The target was the competence protein ComEA.

Target sequence: MKKTITAIATSLIFTFSIPAFAEPSTSHNKVNVNQATAEQLNESLSGVGPKIAMEIVNHRETHGPYKTMECLDEVKYVGSSLLEKNKDKISFK

Starting binder sequence: SPESEEELREIIRNGGPREFKRAVRRAFLAYIDYVTGEGEEERSEEDLEAARFFKEHLDELIEEAEQRGYEETLRLMRWMQRNLERLQ

Structure prediction before any mutation:
Amino acid sequence: MKKTITAIATSLIFTFSIPAFAEPSTSHNKVNVNQATAEQLNESLSGVGPKIAMEIVNHRETHGPYKTMECLDEVKYVGSSLLEKNKDKISFK
Amino acid sequence: SPESEEELREIIRNGGPREFKRAVRRAFLAYIDYVTGEGEEERSEEDLEAARFFKEHLDELIEEAEQRGYEETLRLMRWMQRNLERLQ
Repeated sequence: MKKTITAIATSLIFTFSIPAFAEPSTSHNKVNVNQATAEQLNESLSGVGPKIAMEIVNHRETHGPYKTMECLDEVKYVGSSLLEKNKDKISFK
Repeated sequence: SPESEEELREIIRNGGPREFKRAVRRAFLAYIDYVTGEGEEERSEEDLEAARFFKEHLDELIEEAEQRGYEETLRLMRWMQRNLERLQ
């Protein structure tokens, strides 16, 4: 009994996913949260507007450089969902 | 941290580029809170003074940063100015 033929239709739809071959932007774009300007943070990080960008700068100037994502979680208006969204874009070097 | 208008003027007049940038940054944050209404229940009189100072003197502060050659601060302040124009 060969009732499992439906798997073929699924693979055909997937193979037309041209976006996967549309040259993903794999560049190593990280922003250093200890050196970036508020403008650079605003432009580079999703969900980070001018106020949050400036709060990140203000906090590091007041409390010293960030060492971990947990340090960033202490910044006013910066929460875990915002950090999870941006974790691949953030560096501390 | 209470900062009256007089304290901001003194820091800007006599501070170096780091102190100038810090004063402008804090005044900007106070002004954004004022115009957006965020944190209004926590707002101190010093915060209101800083917000007024920023609103009334931003163009003068930009000219001062230019005169002093504070290029990083100047770029920051032009970015601030662009964002404030979008809030109107």

All structures here were computed, and every effect on binding is an estimate drawn from them, with no test at the bench.

## Tyrosine at 29

Let's begin on helix 2 of the binder, where L29 rested against the target's M54, E55 and N58. The replacement was L29Y.

It was predicted to be strongly deleterious, and the starting design remained the running best. The variant could not be placed reliably on the target, so we have no new contacts to read. Perhaps the tyrosine ring was too bulky for a space that suited leucine.

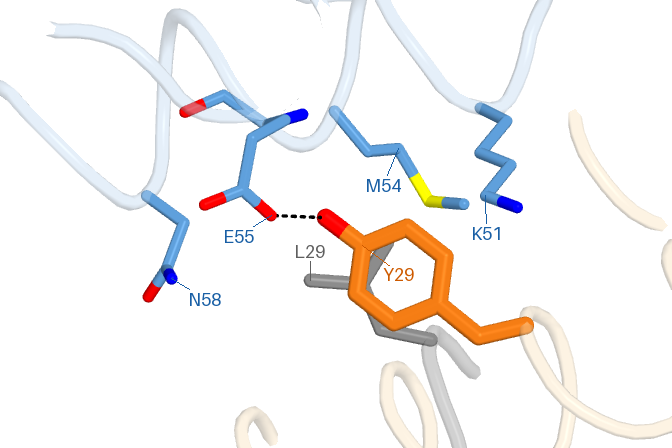
L29Y, with the old side chain in gray, the new one in orange, and target residues K51, M54, E55 and N58 in blue. Here and below, any dashes link polar atoms that lie close in one sampled model; the description keeps to bonds found in a majority of the models.

## Tyrosine at 80

Over on helix 4, the binder's M80 only grazed the target's M54. M80Y put an aromatic ring there.

The prediction was again strongly deleterious, with no dependable binding arrangement. A rigid ring may have disturbed packing that flexible methionine allowed, though no contacts could confirm that.

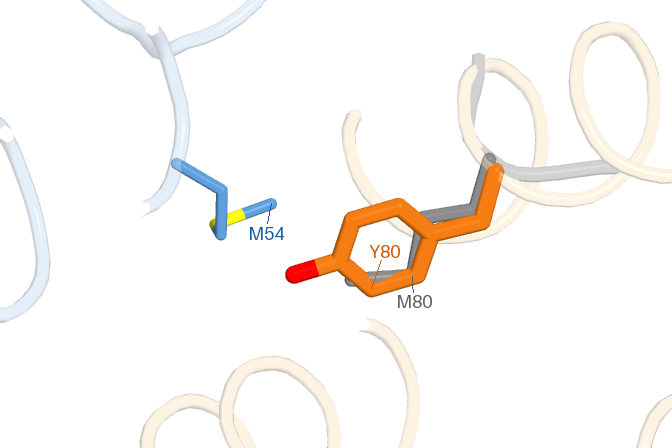
M80Y beside target M54, with the variant laid onto the earlier design's pose.

## Glutamine at 79

Next door, the binder's W79 lay across target A38, E39, N42, P50 and M54, and hydrogen-bonded to N42. W79Q substituted a smaller side chain that can also donate a hydrogen bond.

This replacement was predicted to be strongly deleterious, and no convincing complex emerged. The likely reason is that glutamine could not supply the broad, flat packing surface of tryptophan.

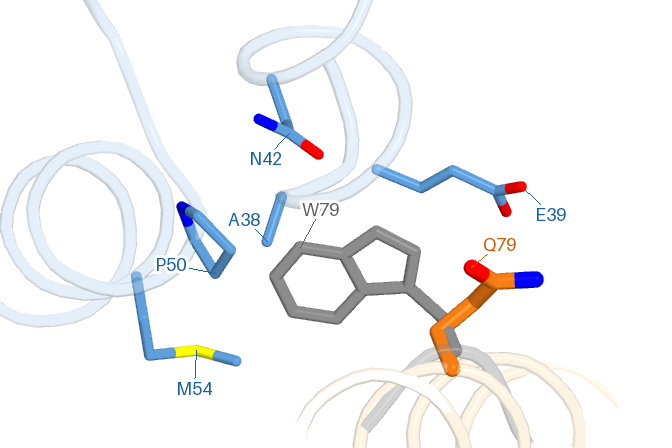
W79Q superimposed on the earlier pose, with target A38, E39, N42, P50 and M54.

## Glutamate at 13

Now to helix 1, where the binder's R13 had no steady contact with the target. R13E reversed its charge.

The change was predicted to be beneficial, and this variant became the running best. E13 made no lasting contact either, but the binder shifted, and the backbone of its loop residue E38 gained a hydrogen bond to target K51. Longer-range electrostatics might have contributed; contacts at position 13 cannot explain the gain.

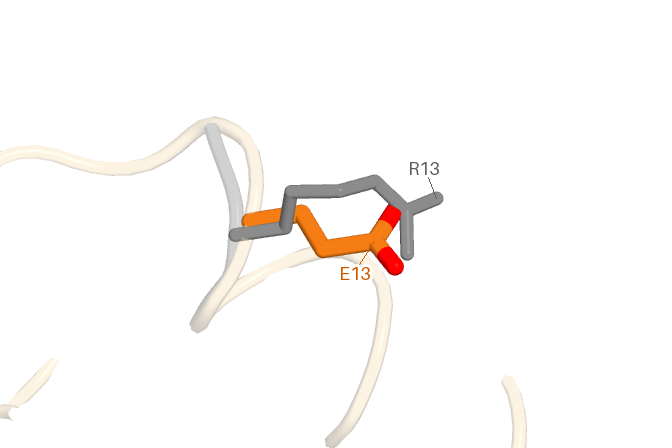
R13E, with the old binder laid onto the new pose and no target residue close enough to draw.

## Glutamate at 76

With E13 in place, we return to helix 4. The binder's L76 packed against target M54, and L76E exchanged that hydrophobic side chain for a charged one.

Glutamate was predicted to be beneficial and joined E13 in the running best. It still touched M54, presumably through its methylene groups. As the binder shifted, its K21 and R25 formed salt bridges with target E61, and its F28 reached target P50. In exchange, R25 stopped packing against target N58 and E61, and binder L29 left target E55. The benefit may therefore have come from reseating helix 2.

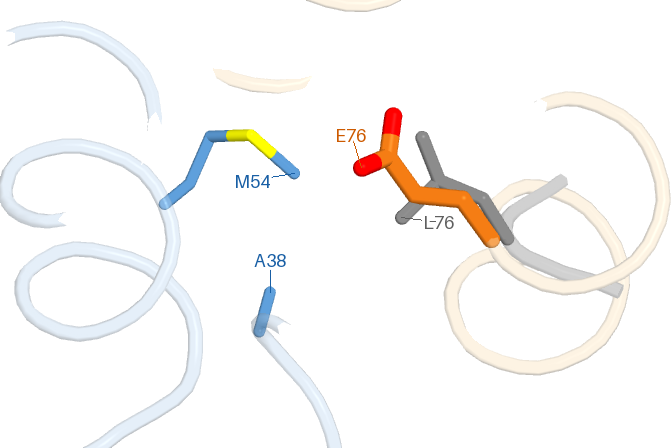
L76E next to target A38 and M54.

## Tyrosine at 21

Consider that new salt bridge between K21, on the binder's helix 2, and target E61. K21Y put an uncharged ring in the lysine's place.

The effect was predicted to be deleterious, so lysine stayed. Y21 leaned on target M54, and in the shifted pose binder R25 and L29 recovered their earlier packing. But the salt bridges to E61 disappeared, as did binder E76's contact with M54. Those losses apparently outweighed both the added packing and the relief of a like-charge approach between binder E72 and target E61.

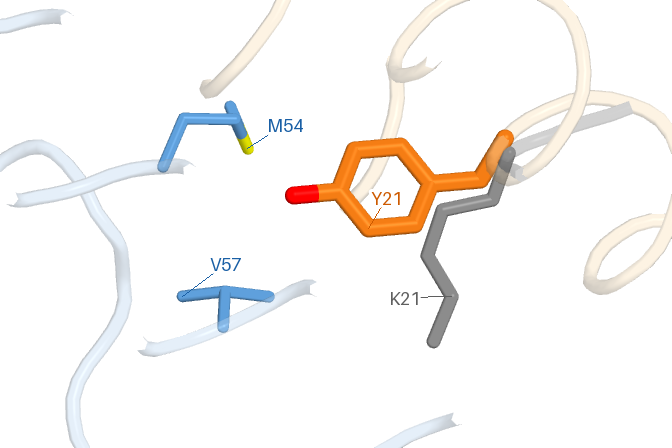
K21Y near target M54 and V57, with the old binder overlaid on the new pose.

## Glutamine at 29

In the running best, L29 on helix 2 sat against target K51 and M54. What about a polar side chain of similar size, L29Q?

It was predicted to be deleterious and was dropped. The pose shifted, and Q29 kept the M54 contact and hydrogen-bonded to target E55, but no longer packed against K51. A hydrogen bond that competes with water may have been poor compensation. Together with the tyrosine result, this suggested a preference for a medium-sized, nonpolar side chain.

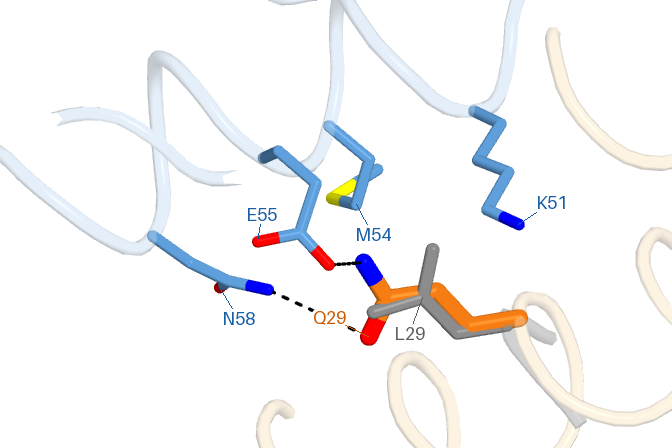
L29Q among target K51, M54, E55 and N58.

## Aspartate at 40

The binder's E40 lay in a loop and made no consistent contact with the target. E40D shortened it while preserving its charge.

Here the prediction was neutral, and the running best kept glutamate. D40 did not engage the target either, so the interface probably had little to respond to.

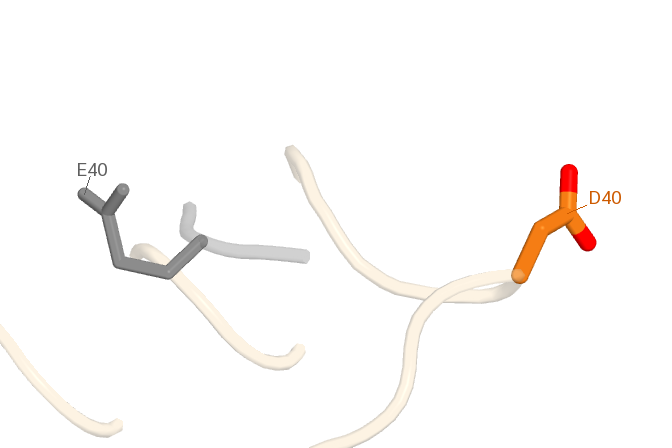
E40D, with the old binder superimposed on the new pose and no target residue within drawing range.

## Threonine at 33

Back on helix 2, the binder's D33 formed a salt bridge with target K51. D33T replaced its carboxylate with a small, hydroxyl-bearing side chain.

This variant was predicted to be neutral and was not carried forward. T33 hydrogen-bonded to K51, while binder E38 lost its own salt bridge to that lysine, and binder E72 no longer sat close to the like-charged target E61. Gains and losses may have cancelled, or a neutral polar partner may have been enough for K51.

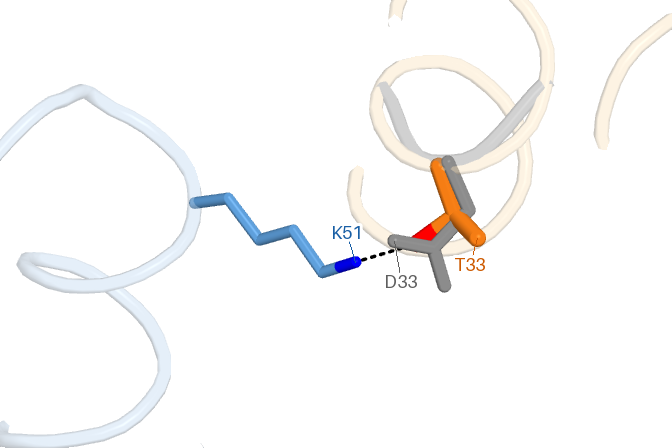
D33T and target K51, with the old binder laid onto the new pose.

## Arginine at 79

Recall the binder's W79 on helix 4, still covering target A38, E39, N42, P50 and M54 and hydrogen-bonded to N42. W79R placed a long, positive side chain near the acidic E39.

Arginine was predicted to be strongly deleterious, leaving no trustworthy pose, and tryptophan stayed. Like glutamine, arginine can donate hydrogen bonds, so what both lacked was most likely the large, mostly nonpolar ring system.

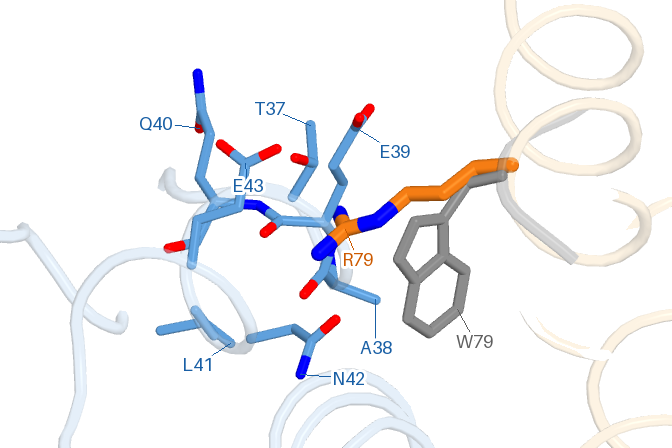
W79R overlaid on the earlier pose, alongside the target stretch from T37 to E43.

## Aspartate at 76

The binder's E76, also on helix 4, was in contact with target M54. E76D kept the charge and removed one methylene group.

That trim was predicted to be deleterious, and glutamate was retained. D76 lost M54 and only brushed target T37 and A38. Negative charge alone was apparently insufficient: leucine had the reach, aspartate had the charge, and glutamate may have done best by offering both.

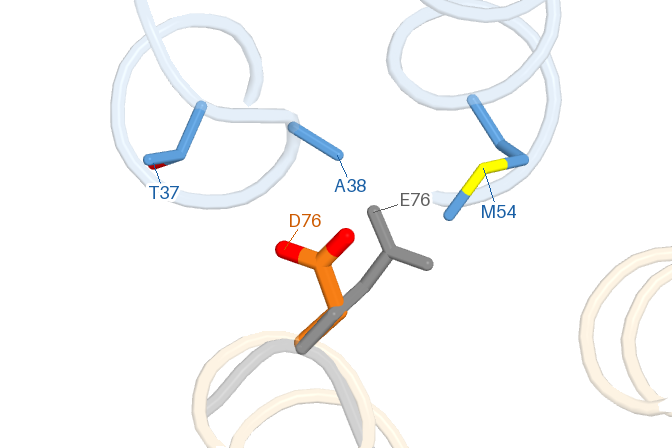
E76D with target T37, A38 and M54.

## Glycine at 25

On helix 2, the binder's R25 lay against target M54, hydrogen-bonded to N58 and formed a salt bridge with E61. R25G removed the side chain altogether.

The variant was predicted to be strongly deleterious and was set aside. G25 scarcely reached M54, and the binder adopted a different pose. The lost interactions offered one explanation, and glycine's tendency to destabilize helices offered another.

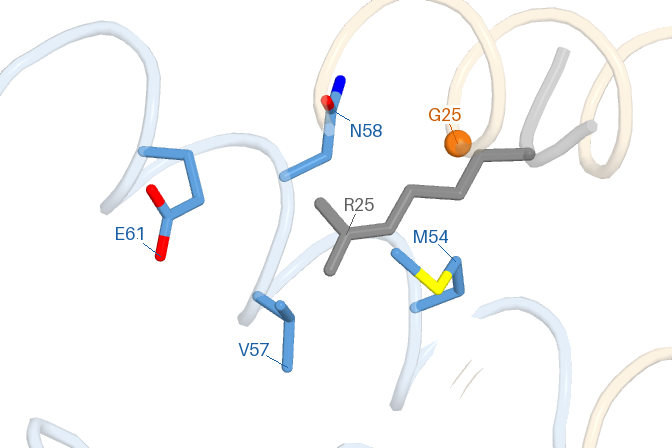
R25G facing target M54, V57, N58 and E61.

## Alanine at 25

R25A started from that same arginine, with its contacts to target M54, N58 and E61, and substituted a small residue that favors helices.

Alanine, too, was predicted to be strongly deleterious, so arginine remained. A25 packed against M54 but could not bond to N58 or E61. In the shifted pose, binder F28 left target P50, and binder E76 traded its M54 contact for a hydrogen bond to the backbone of target A38. Since a helix-friendly residue also fared badly, the missing arginine side chain was probably the main problem in both variants.

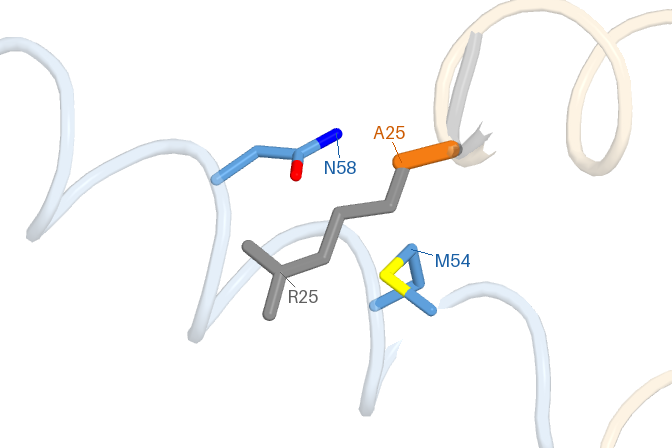
R25A near target M54 and N58, with the old binder placed on the new pose.

## Glutamate at 28

One turn along helix 2, the binder's F28 rested on target P50 and M54. F28E swapped its ring for an acidic side chain.

The prediction was deleterious, leaving the running best unchanged. E28 held on to M54 but lost P50, and the binder shifted. Its L29 moved from target K51 to E55 and N58, and its M80 closed in on M54, while the hydrogen bonds from binder R25 to target N58 and binder W79 to target N42 vanished. A carboxylate was plausibly a poor match for this nonpolar patch.

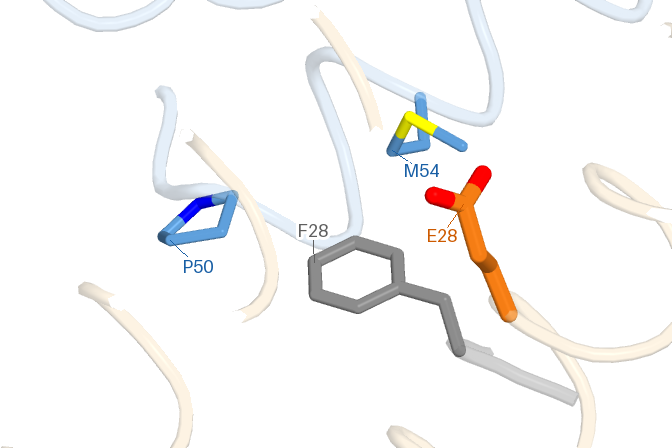
F28E beside target P50 and M54.

## Valine at 83

Target P50 also touched the binder's N83, on helix 4. N83V made that small polar side chain nonpolar.

This replacement was predicted to be beneficial, and V83 entered the running best alongside E13 and E76. Valine packed against the same proline, so the contacts alone did not explain the improvement. My reading is that proline's hydrocarbon ring was better matched by valine than by an amide, which must give up water to pack.

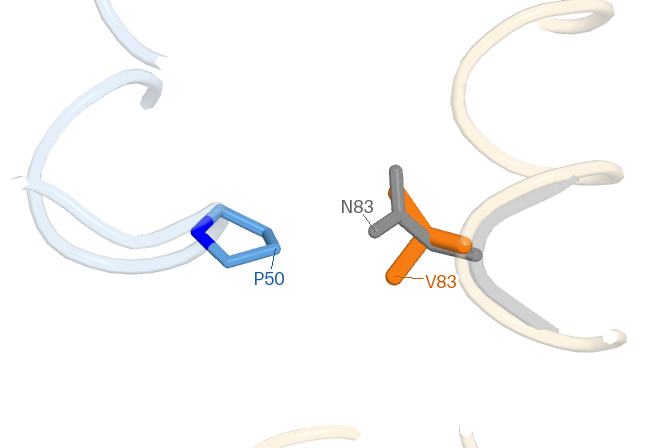
N83V against target P50.

## Tyrosine at 21, with valine at 83

K21Y was then tried on the running best that carried V83. As before, the binder's K21 on helix 2 formed a salt bridge with target E61.

Once again, tyrosine was predicted to be deleterious and was not kept. This time it settled against target V57. The pose shifted, binder R25 exchanged its salt bridge for packing against target N58 and E61, binder L29 moved from target K51 to E55, and binder E76 lost target M54. Both tyrosine variants gave up the salt bridges to E61, which points to that pairing as a likely cause.

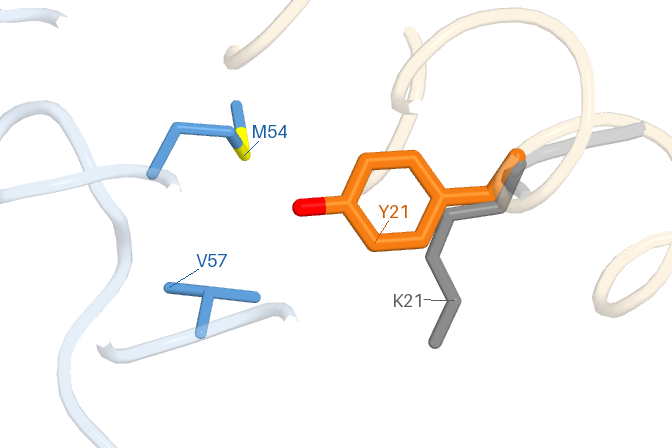
K21Y in the V83 design, with target M54 and V57 and the old binder laid onto the new pose.

## What ComEA wants from a binder

The best design overall carried R13E, L76E and N83V. Together they were predicted to be strongly beneficial relative to the start, and the interface was modeled with confidence.

Final binder sequence: SPESEEELREIIENGGPREFKRAVRRAFLAYIDYVTGEGEEERSEEDLEAARFFKEHLDELIEEAEQRGYEETLREMRWMQRVLERLQ

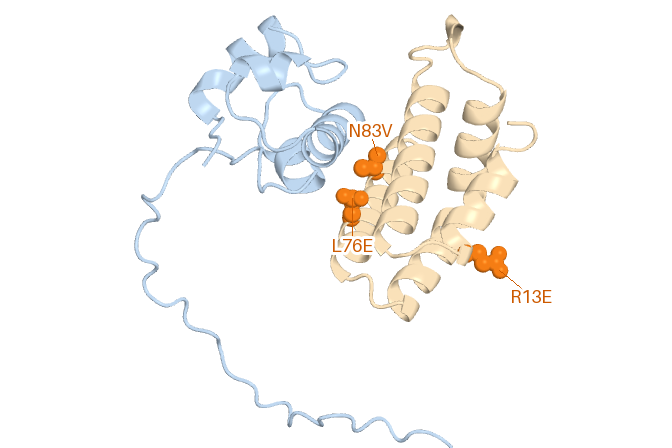
The whole final complex, with the target in pale blue, the binder in pale orange, and side chains that differ from the start as orange spheres.

So what should you take away? The predictions favored binder helices 2 and 4 closing around the target's nonpolar M54 and P50. On the binder, that meant a broad tryptophan at 79, which also hydrogen-bonded to target N42, a phenylalanine at 28, a medium-sized leucine at 29 and a small, nonpolar valine at 83. Position 76 did best with glutamate, acidic yet long enough to reach M54.

Around that core, the predictions favored complementary charges. The binder's K21 and R25 paired with target E61, and R25 also reached target N58 and M54. Binder R82 paired with target E39, although it was never varied. Binder D33 and E38 met target K51, where an uncharged hydrogen-bonding residue at 33 served about as well. Away from the interface, glutamate was preferred to arginine at binder position 13, for reasons that remained unclear.

Above all, the predictions argued against replacing the binder's W79 with a flexible polar residue, cutting back R25, or putting tyrosine at 29 or 80. They also disfavored tyrosine at 21, glutamate at 28, glutamine at 29 and the shorter acid at 76.